The surface covered by the binder was largely helical, mixing hydrophobic side chains with several acidic ones and extending into neighbouring loops. It belonged to an ArsR family transcriptional regulator from Actinomycetota, and the binder was a nanobody of 116 residues. All structures and binding outcomes described here came from computation, and none was measured.

Target sequence, possibly one domain of the protein: MDVFQAVADPVRRSMVERLADRGEATAGELSELAEQRFGIRQPTASKHLKVLREAGLVTSTVDAQRRVYRLEPGPLDDLAGWAARQTRFWNGRLDALERHLDSDGSTS

Starting nanobody: QLQLVESGGGLVQAGGSMRLSCAASGSIIFYVFGWHRQAPGKQRELVAAIFLRHTNYDDSVKGRFTISRDNTKNTVYLQMNSLKVEDTAVYYCARFGSFFSAVIYWGQGTQVTVSS

This is the structural model for those sequences.
Amino acid sequence: MDVFQAVADPVRRSMVERLADRGEATAGELSELAEQRFGIRQPTASKHLKVLREAGLVTSTVDAQRRVYRLEPGPLDDLAGWAARQTRFWNGRLDALERHLDSDGSTS
Amino acid sequence: QLQLVESGGGLVQAGGSMRLSCAASGSIIFYVFGWHRQAPGKQRELVAAIFLRHTNYDDSVKGRFTISRDNTKNTVYLQMNSLKVEDTAVYYCARFGSFFSAVIYWGQGTQVTVSS
Repeated sequence: MDVFQAVADPVRRSMVERLADRGEATAGELSELAEQRFGIRQPTASKHLKVLREAGLVTSTVDAQRRVYRLEPGPLDDLAGWAARQTRFWNGRLDALERHLDSDGSTS
Repeated sequence: QLQLVESGGGLVQAGGSMRLSCAASGSIIFYVFGWHRQAPGKQRELVAAIFLRHTNYDDSVKGRFTISRDNTKNTVYLQMNSLKVEDTAVYYCARFGSFFSAVIYWGQGTQVTVSS
């Protein structure tokens, strides 16, 4: 499973974003996120975590009775390398256009 | 909301050096950060970007500017050497959205003025 396939799903992207923001999260916290934002139940959330783990994007450890997930930088580094080789993503031309279109500041 | 606060700008003579800092209110590790600049009458342009171990630079600043970061301080830096009058601009720190999407957080900017 490559990193592109793993992050194609919006639930999985949301889990990755939470881990990026917090540094770590428990399986329960990621399941709660999936339920609150997407209405999916724990077995489906666990399947998403399995996909992320099999892609190498996350690792987990057991701390007491809780499974704690963290991001692995390697696959994200590979994605960044791919992006840097493509079009003018880093040139900022698209950012300038999008900033003009979003001039009232409503997007986060 | 993520906050980005730039510092380090000012007046410098051509050929001189200056370092800009961007303090972020949250983790910087897994996000693309960039320095953009906007000269009077011109569009804002990306001059440097960093993500994990990858950096990229506009051709006009290659070899002169270096982007770096300190993850423990949640701070991104721009070291500017061999400054030219054409480097005069307001410099903005920016965080891109997840997965290399467009910029979604901007600092307020810091003025850099290079005099001849």

Residues were numbered sequentially along each chain, without an antibody numbering scheme. Each variant introduced a substitution into the incumbent, the best nanobody so far, and was compared with it.

## Variant 1: Ser101Gly

Ser101Gly, in the binding loop CDR3, lowered predicted affinity. Neither the starting design nor the variant could be placed reliably on the target, so contacts offered no explanation. Ser101 stayed.

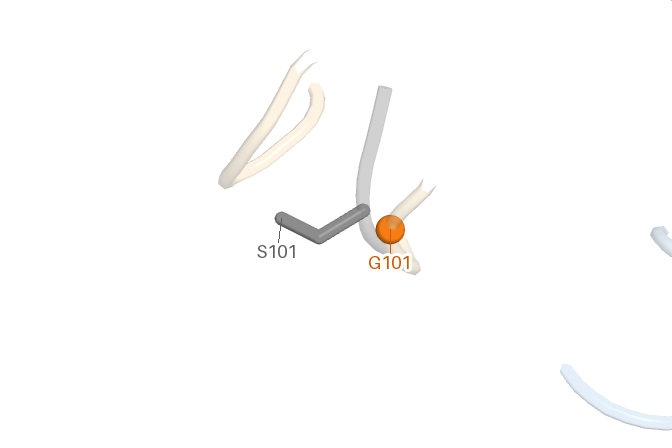
Ser101Gly, with the old binder laid onto the new pose; close-ups show old side chains in gray, new ones in orange and target residues in blue, though none was near enough here. The close-ups each come from a single predicted structure, whose polar contacts are dashed; a bond that most other predictions lack is treated as absent in the text.

## Variant 2: Ser98Ile

With Ser98Ile, in CDR3, predicted affinity was far higher, and this variant became the incumbent. A previously uncertain complex now had a defined pose, with isoleucine grazing the target's Val16, Glu17 and Ala20. Such light contact hardly explained so large a gain. The branched, nonpolar side chain may also have steadied the loop.

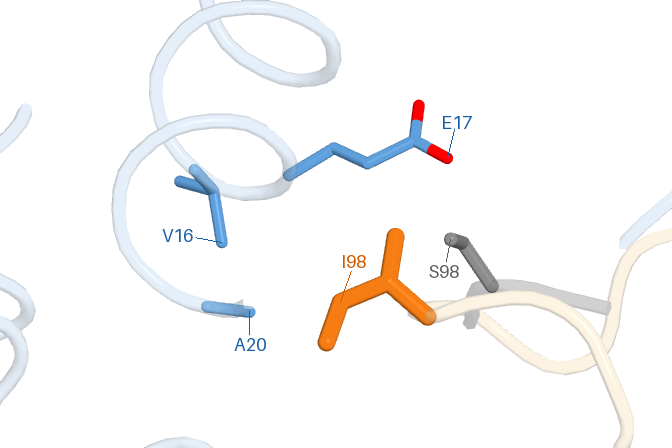
Ser98Ile beside target Val16, Glu17 and Ala20.

## Variant 3: Tyr31Asn

Tyr31Asn, in CDR1, scored below the incumbent. Tyrosine had rested against target Ala20 and hydrogen-bonded to Asp21, whereas asparagine bonded only to the Ala20 backbone. The pose shifted: binder Ile98 and Phe99 reached target Leu76 and Leu79, respectively, but binder Phe100 left Leu79 and Ala80. The shorter amide apparently could not supply both packing surface and reach.

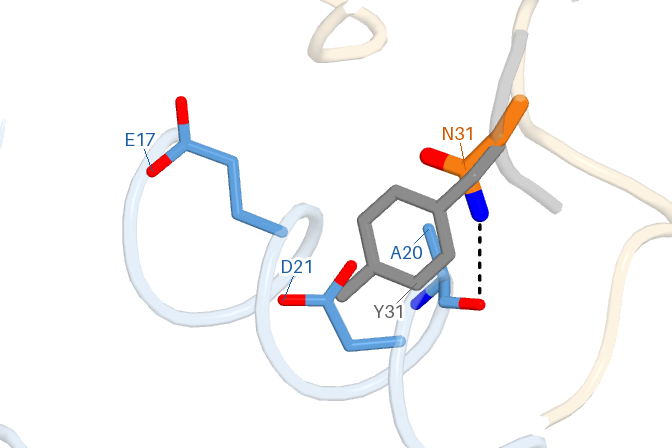
Tyr31Asn with target Glu17, Ala20 and Asp21.

## Variant 4: Phe100Asp

Phe100Asp, in CDR3, decreased predicted affinity sharply. The phenyl ring had lain against the target's Leu79, Ala80 and Ala83, and with aspartate no reliable pose remained. Removing a carboxylate from water is costly, and these nonpolar side chains probably offered nothing in return.

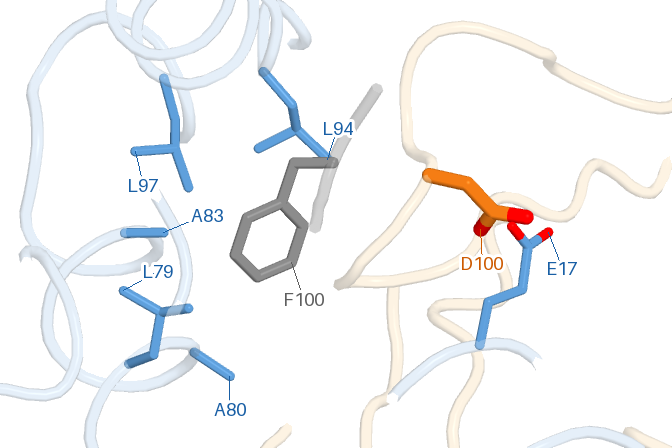
Phe100Asp laid onto the earlier pose, near target Leu79, Ala80 and Ala83.

## Variant 5: Ala102Asn

For Ala102Asn, also in CDR3, predicted affinity was lower. Alanine had packed against target Glu98, but asparagine kept no consistent contact and the binder moved. A compact methyl group seemed to fit here better than a larger, polar amide.

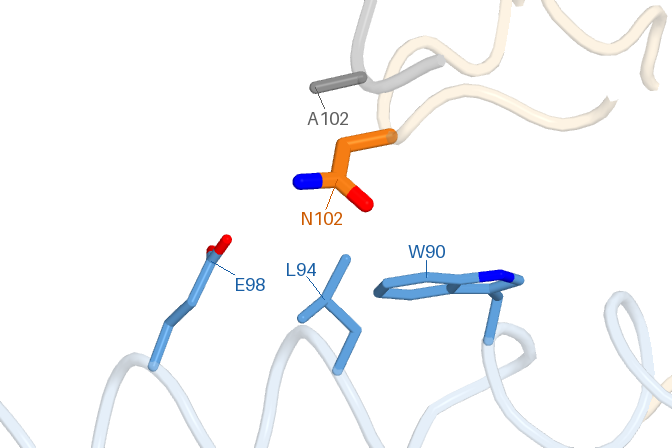
Ala102Asn with target Trp90, Leu94 and Glu98.

## Variant 6: His54Tyr

The CDR2 substitution His54Tyr scored far below the incumbent. Histidine had hydrogen-bonded to both the side chain and the backbone of target Asp77 while lying against Ala80 and Gly81. With tyrosine, the placement of the binder became uncertain. Although also aromatic, tyrosine is longer and presumably could not reproduce that close bonding geometry.

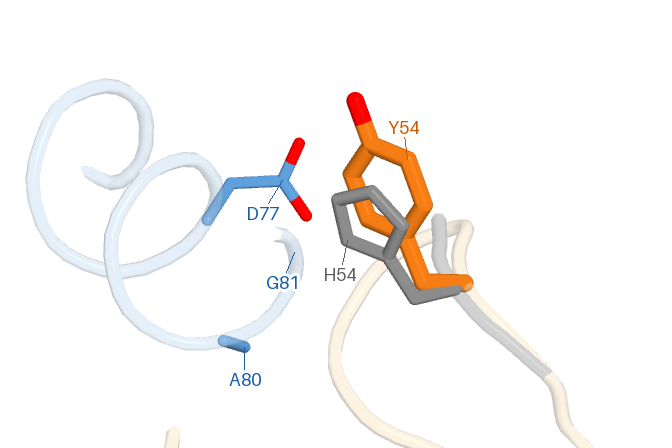
His54Tyr laid onto the earlier pose, with target Asp77, Ala80 and Gly81.

## Variant 7: Ser101Lys

Ser101Lys, in CDR3, gave much lower predicted affinity. Serine had only brushed target Glu98, and lysine, despite its complementary charge, left the complex without a dependable pose. Since glycine had also scored below serine in the starting design, serine may have supported the loop's shape.

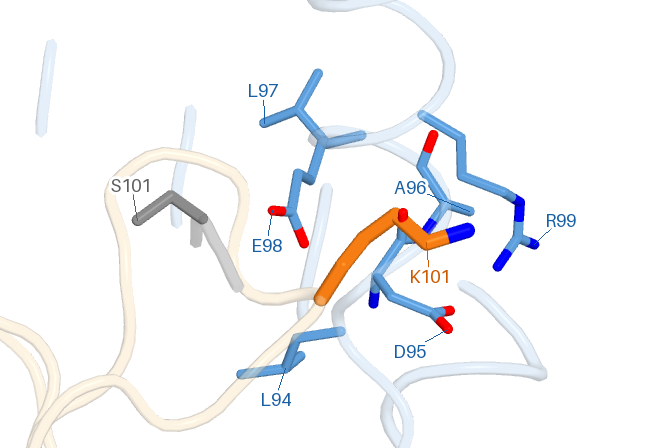
Ser101Lys laid onto the earlier pose, beside target residues Leu94 to Arg99.

## Variant 8: Phe96Gln

After Phe96Gln, in CDR3, predicted affinity decreased. The ring had packed against target Leu94, while glutamine found no lasting partner. In the shifted pose, binder Phe99 gained contact with target Glu17, but binder Phe100 lost Leu79 and Ala80. Phe96 may therefore have helped position the loop as well as supplying hydrophobic contact.

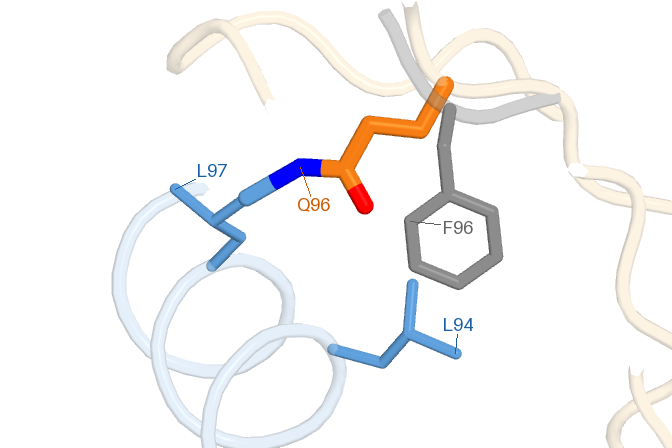
Phe96Gln with target Leu94 and Leu97.

## Variant 9: Phe100Met

Phe100Met scored far below the incumbent. Phenylalanine's packing against target Leu79, Ala80 and Ala83 gave way to an ill-defined complex. Methionine is nonpolar but flexible, which suggested that this site needed the shape of a rigid ring as well as hydrophobicity.

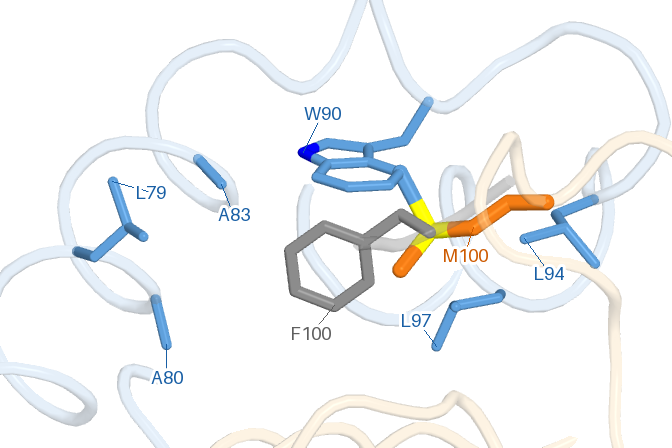
Phe100Met amid target residues including Leu79, Ala80, Ala83 and Trp90.

## Variant 10: Phe100Tyr

With Phe100Tyr, predicted affinity was far lower. Adding just a hydroxyl to the ring that had met target Leu79, Ala80 and Ala83 left no trustworthy pose, perhaps because the group lacked room or a bonding partner. Together, aspartate, methionine and tyrosine pointed to a closely fitting, wholly nonpolar site.

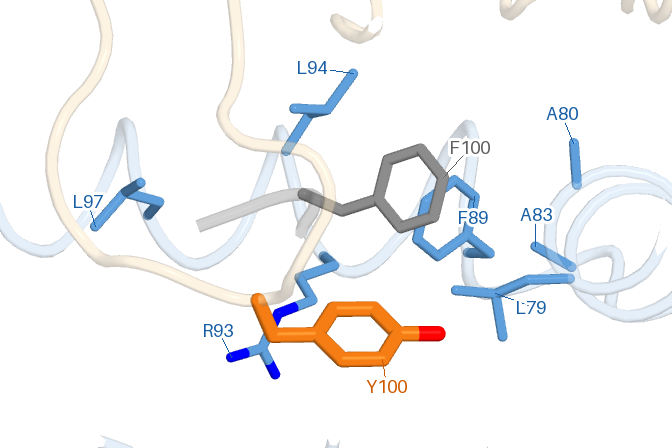
Phe100Tyr amid target residues including Leu79, Ala80, Ala83 and Phe89.

## Variant 11: Ile98Thr

Ile98Thr lowered predicted affinity. Isoleucine had lightly touched target Val16, Glu17 and Ala20, whereas threonine settled against Glu17 in an altered pose. Threonine keeps the branching but is smaller and more polar. With both serine and threonine below isoleucine, nonpolar bulk appeared to matter.

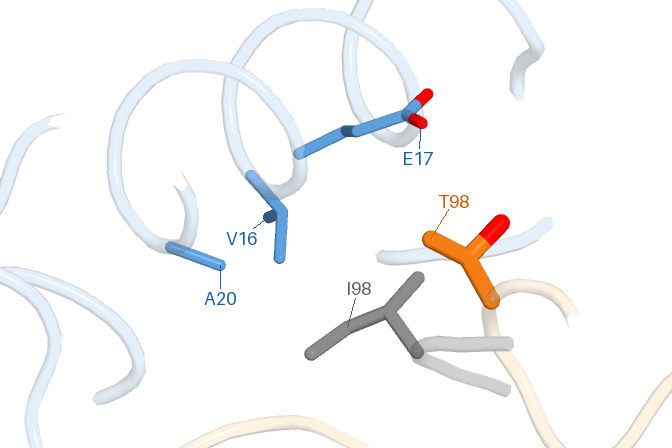
Ile98Thr beside target Val16, Glu17 and Ala20.

## Variant 12: Leu52Lys

Leu52Lys, in CDR2, brought a large decrease in predicted affinity. Leucine had nestled against the target's Pro73, Leu76 and Asp77, and the lysine variant had no well-defined placement. Any attraction to Asp77 was probably outweighed by putting a charge against proline and leucine.

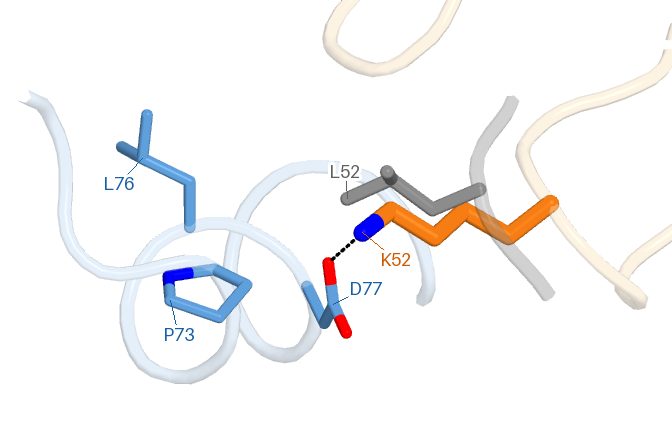
Leu52Lys with target Pro73, Leu76 and Asp77.

## Variant 13: Ile29Arg

Ile29Arg, in CDR1, increased predicted affinity and was carried forward alongside Ser98Ile. Isoleucine had made no persistent contact, while arginine just reached target Pro73, and binder Tyr31 gained packing against target Asp21. A positive side chain may have suited the rim of this rather acidic surface, although no salt bridge appeared to support that reading.

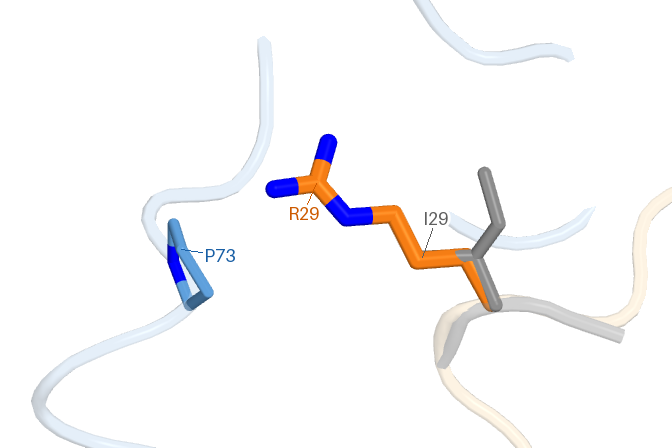
Ile29Arg near target Pro73.

## Variant 14: Val32Pro

Val32Pro, in CDR1, scored far above the incumbent and was kept. Valine had only skimmed target Phe89 and Trp90, whereas proline packed against Trp90. As the pose shifted, binder Phe96 also met Trp90, framework His36 hydrogen-bonded to its backbone, and binder Leu52 reached target Ala80. In exchange, binder Tyr31, Phe51 and Phe100 lost packing against target Asp21, Leu76 and Leu79, respectively.

Proline restricts the backbone and sits well against aromatic rings. Either property could have helped several parts of the nanobody gather around the tryptophan.

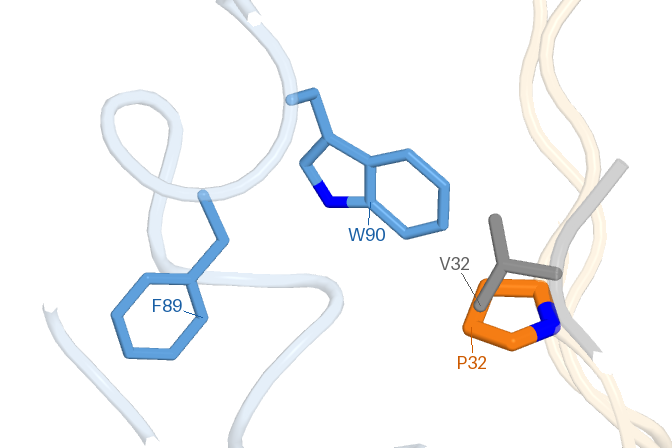
Val32Pro with target Phe89 and Trp90.

## Variant 15: Phe51Met

Predicted affinity with Phe51Met, in CDR2, was lower than that of the new incumbent. Phenylalanine had spanned target Leu79, Ala80 and Trp90, but methionine retained only Ala80. Losses elsewhere included the bond from binder His36 to Trp90, and gains such as a salt bridge from binder Arg53 to target Asp77 did not compensate. The broad ring likely served to bridge the helix and the tryptophan.

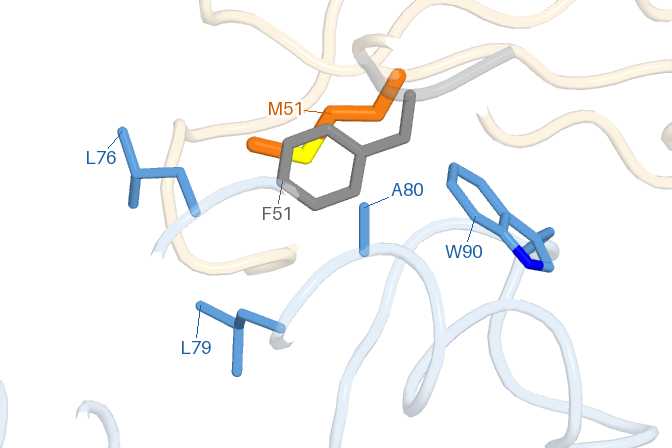
Phe51Met with target Leu76, Leu79, Ala80 and Trp90.

## Variant 16: Asn56Ile

Asn56Ile, in CDR2, left predicted affinity essentially unchanged and was not adopted. Asparagine's hydrogen bond to the backbone of target Ala84 was exchanged for packing against Ala84 and Trp90. Binder Arg53 also formed a salt bridge with target Asp77, and binder Ile104 met target Leu94. The added contacts may simply have balanced the lost bond.

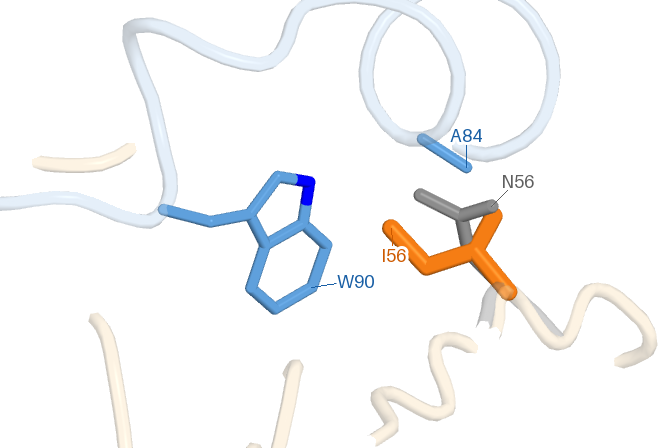
Asn56Ile with target Ala84 and Trp90.

## Variant 17: Phe96Gly

Phe96Gly, in CDR3, scored below the incumbent. The ring had by now been resting on target Trp90, and glycine made no stable contact. Binder Pro32, His36 and Phe100 also lost their hold on Trp90, although Pro32 and Phe51 picked up target Phe89 and Arg53 paired with target Asp77. As with glutamine, removing the ring disturbed other contacts, consistent with an organizing role.

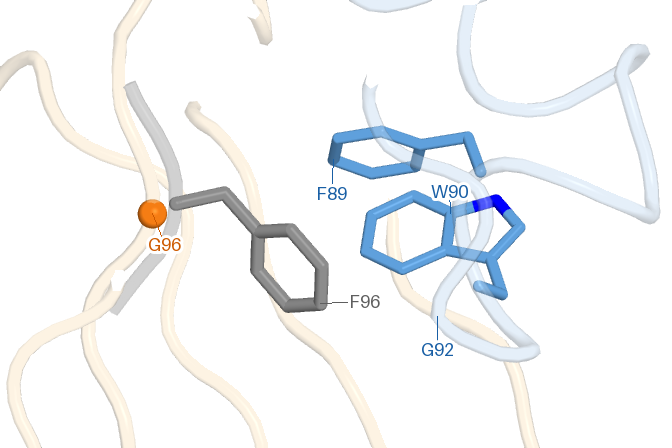
Phe96Gly with target Phe89, Trp90 and Gly92.

## The best design and the target's preferences

The best design was variant 14, carrying Ile29Arg/Val32Pro/Ser98Ile. Its predicted affinity was far higher than that of the start, and its interface was modelled with confidence.

Final nanobody: QLQLVESGGGLVQAGGSMRLSCAASGSIRFYPFGWHRQAPGKQRELVAAIFLRHTNYDDSVKGRFTISRDNTKNTVYLQMNSLKVEDTAVYYCARFGIFFSAVIYWGQGTQVTVSS

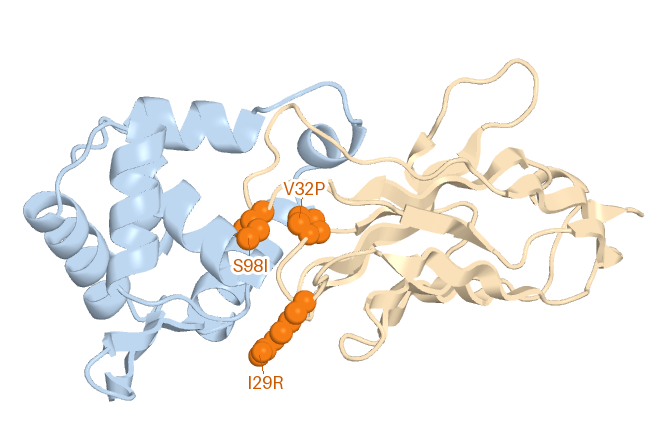
The final complex, with the target in pale blue, the binder in pale orange and the Ile29Arg/Val32Pro/Ser98Ile side chains as orange spheres.

The predictions favored a nonpolar enclosure for target Trp90, built from binder Pro32, Leu46, Ala49, Phe51, Phe96 and Phe100, with His36 bonding to its backbone. Phenylalanine scored above every replacement tried at binder positions 51, 96 and 100, most emphatically at 100. Along the target helix from Leu76 to Ala84, the preferred partners were a hydrophobic Leu52 and a compact, hydrogen-bonding His54, while position 56 accepted asparagine or isoleucine.

Near target Glu17, Ala20 and Asp21, the predictions favored the ring and hydroxyl of binder Tyr31 and the nonpolar bulk of Ile98. Binder Phe30 and Phe99 also made broad contacts, though neither was varied. At the binder's margins, Arg29, Ser101 and the small Ala102 were preferred.

The changes to avoid, by these predictions, were charge at binder positions 52, 100 and 101, glycine at 96 and 101, and even conservative-looking exchanges of closely fitted rings. This surface appeared to reward the shape of a side chain as well as its chemical class.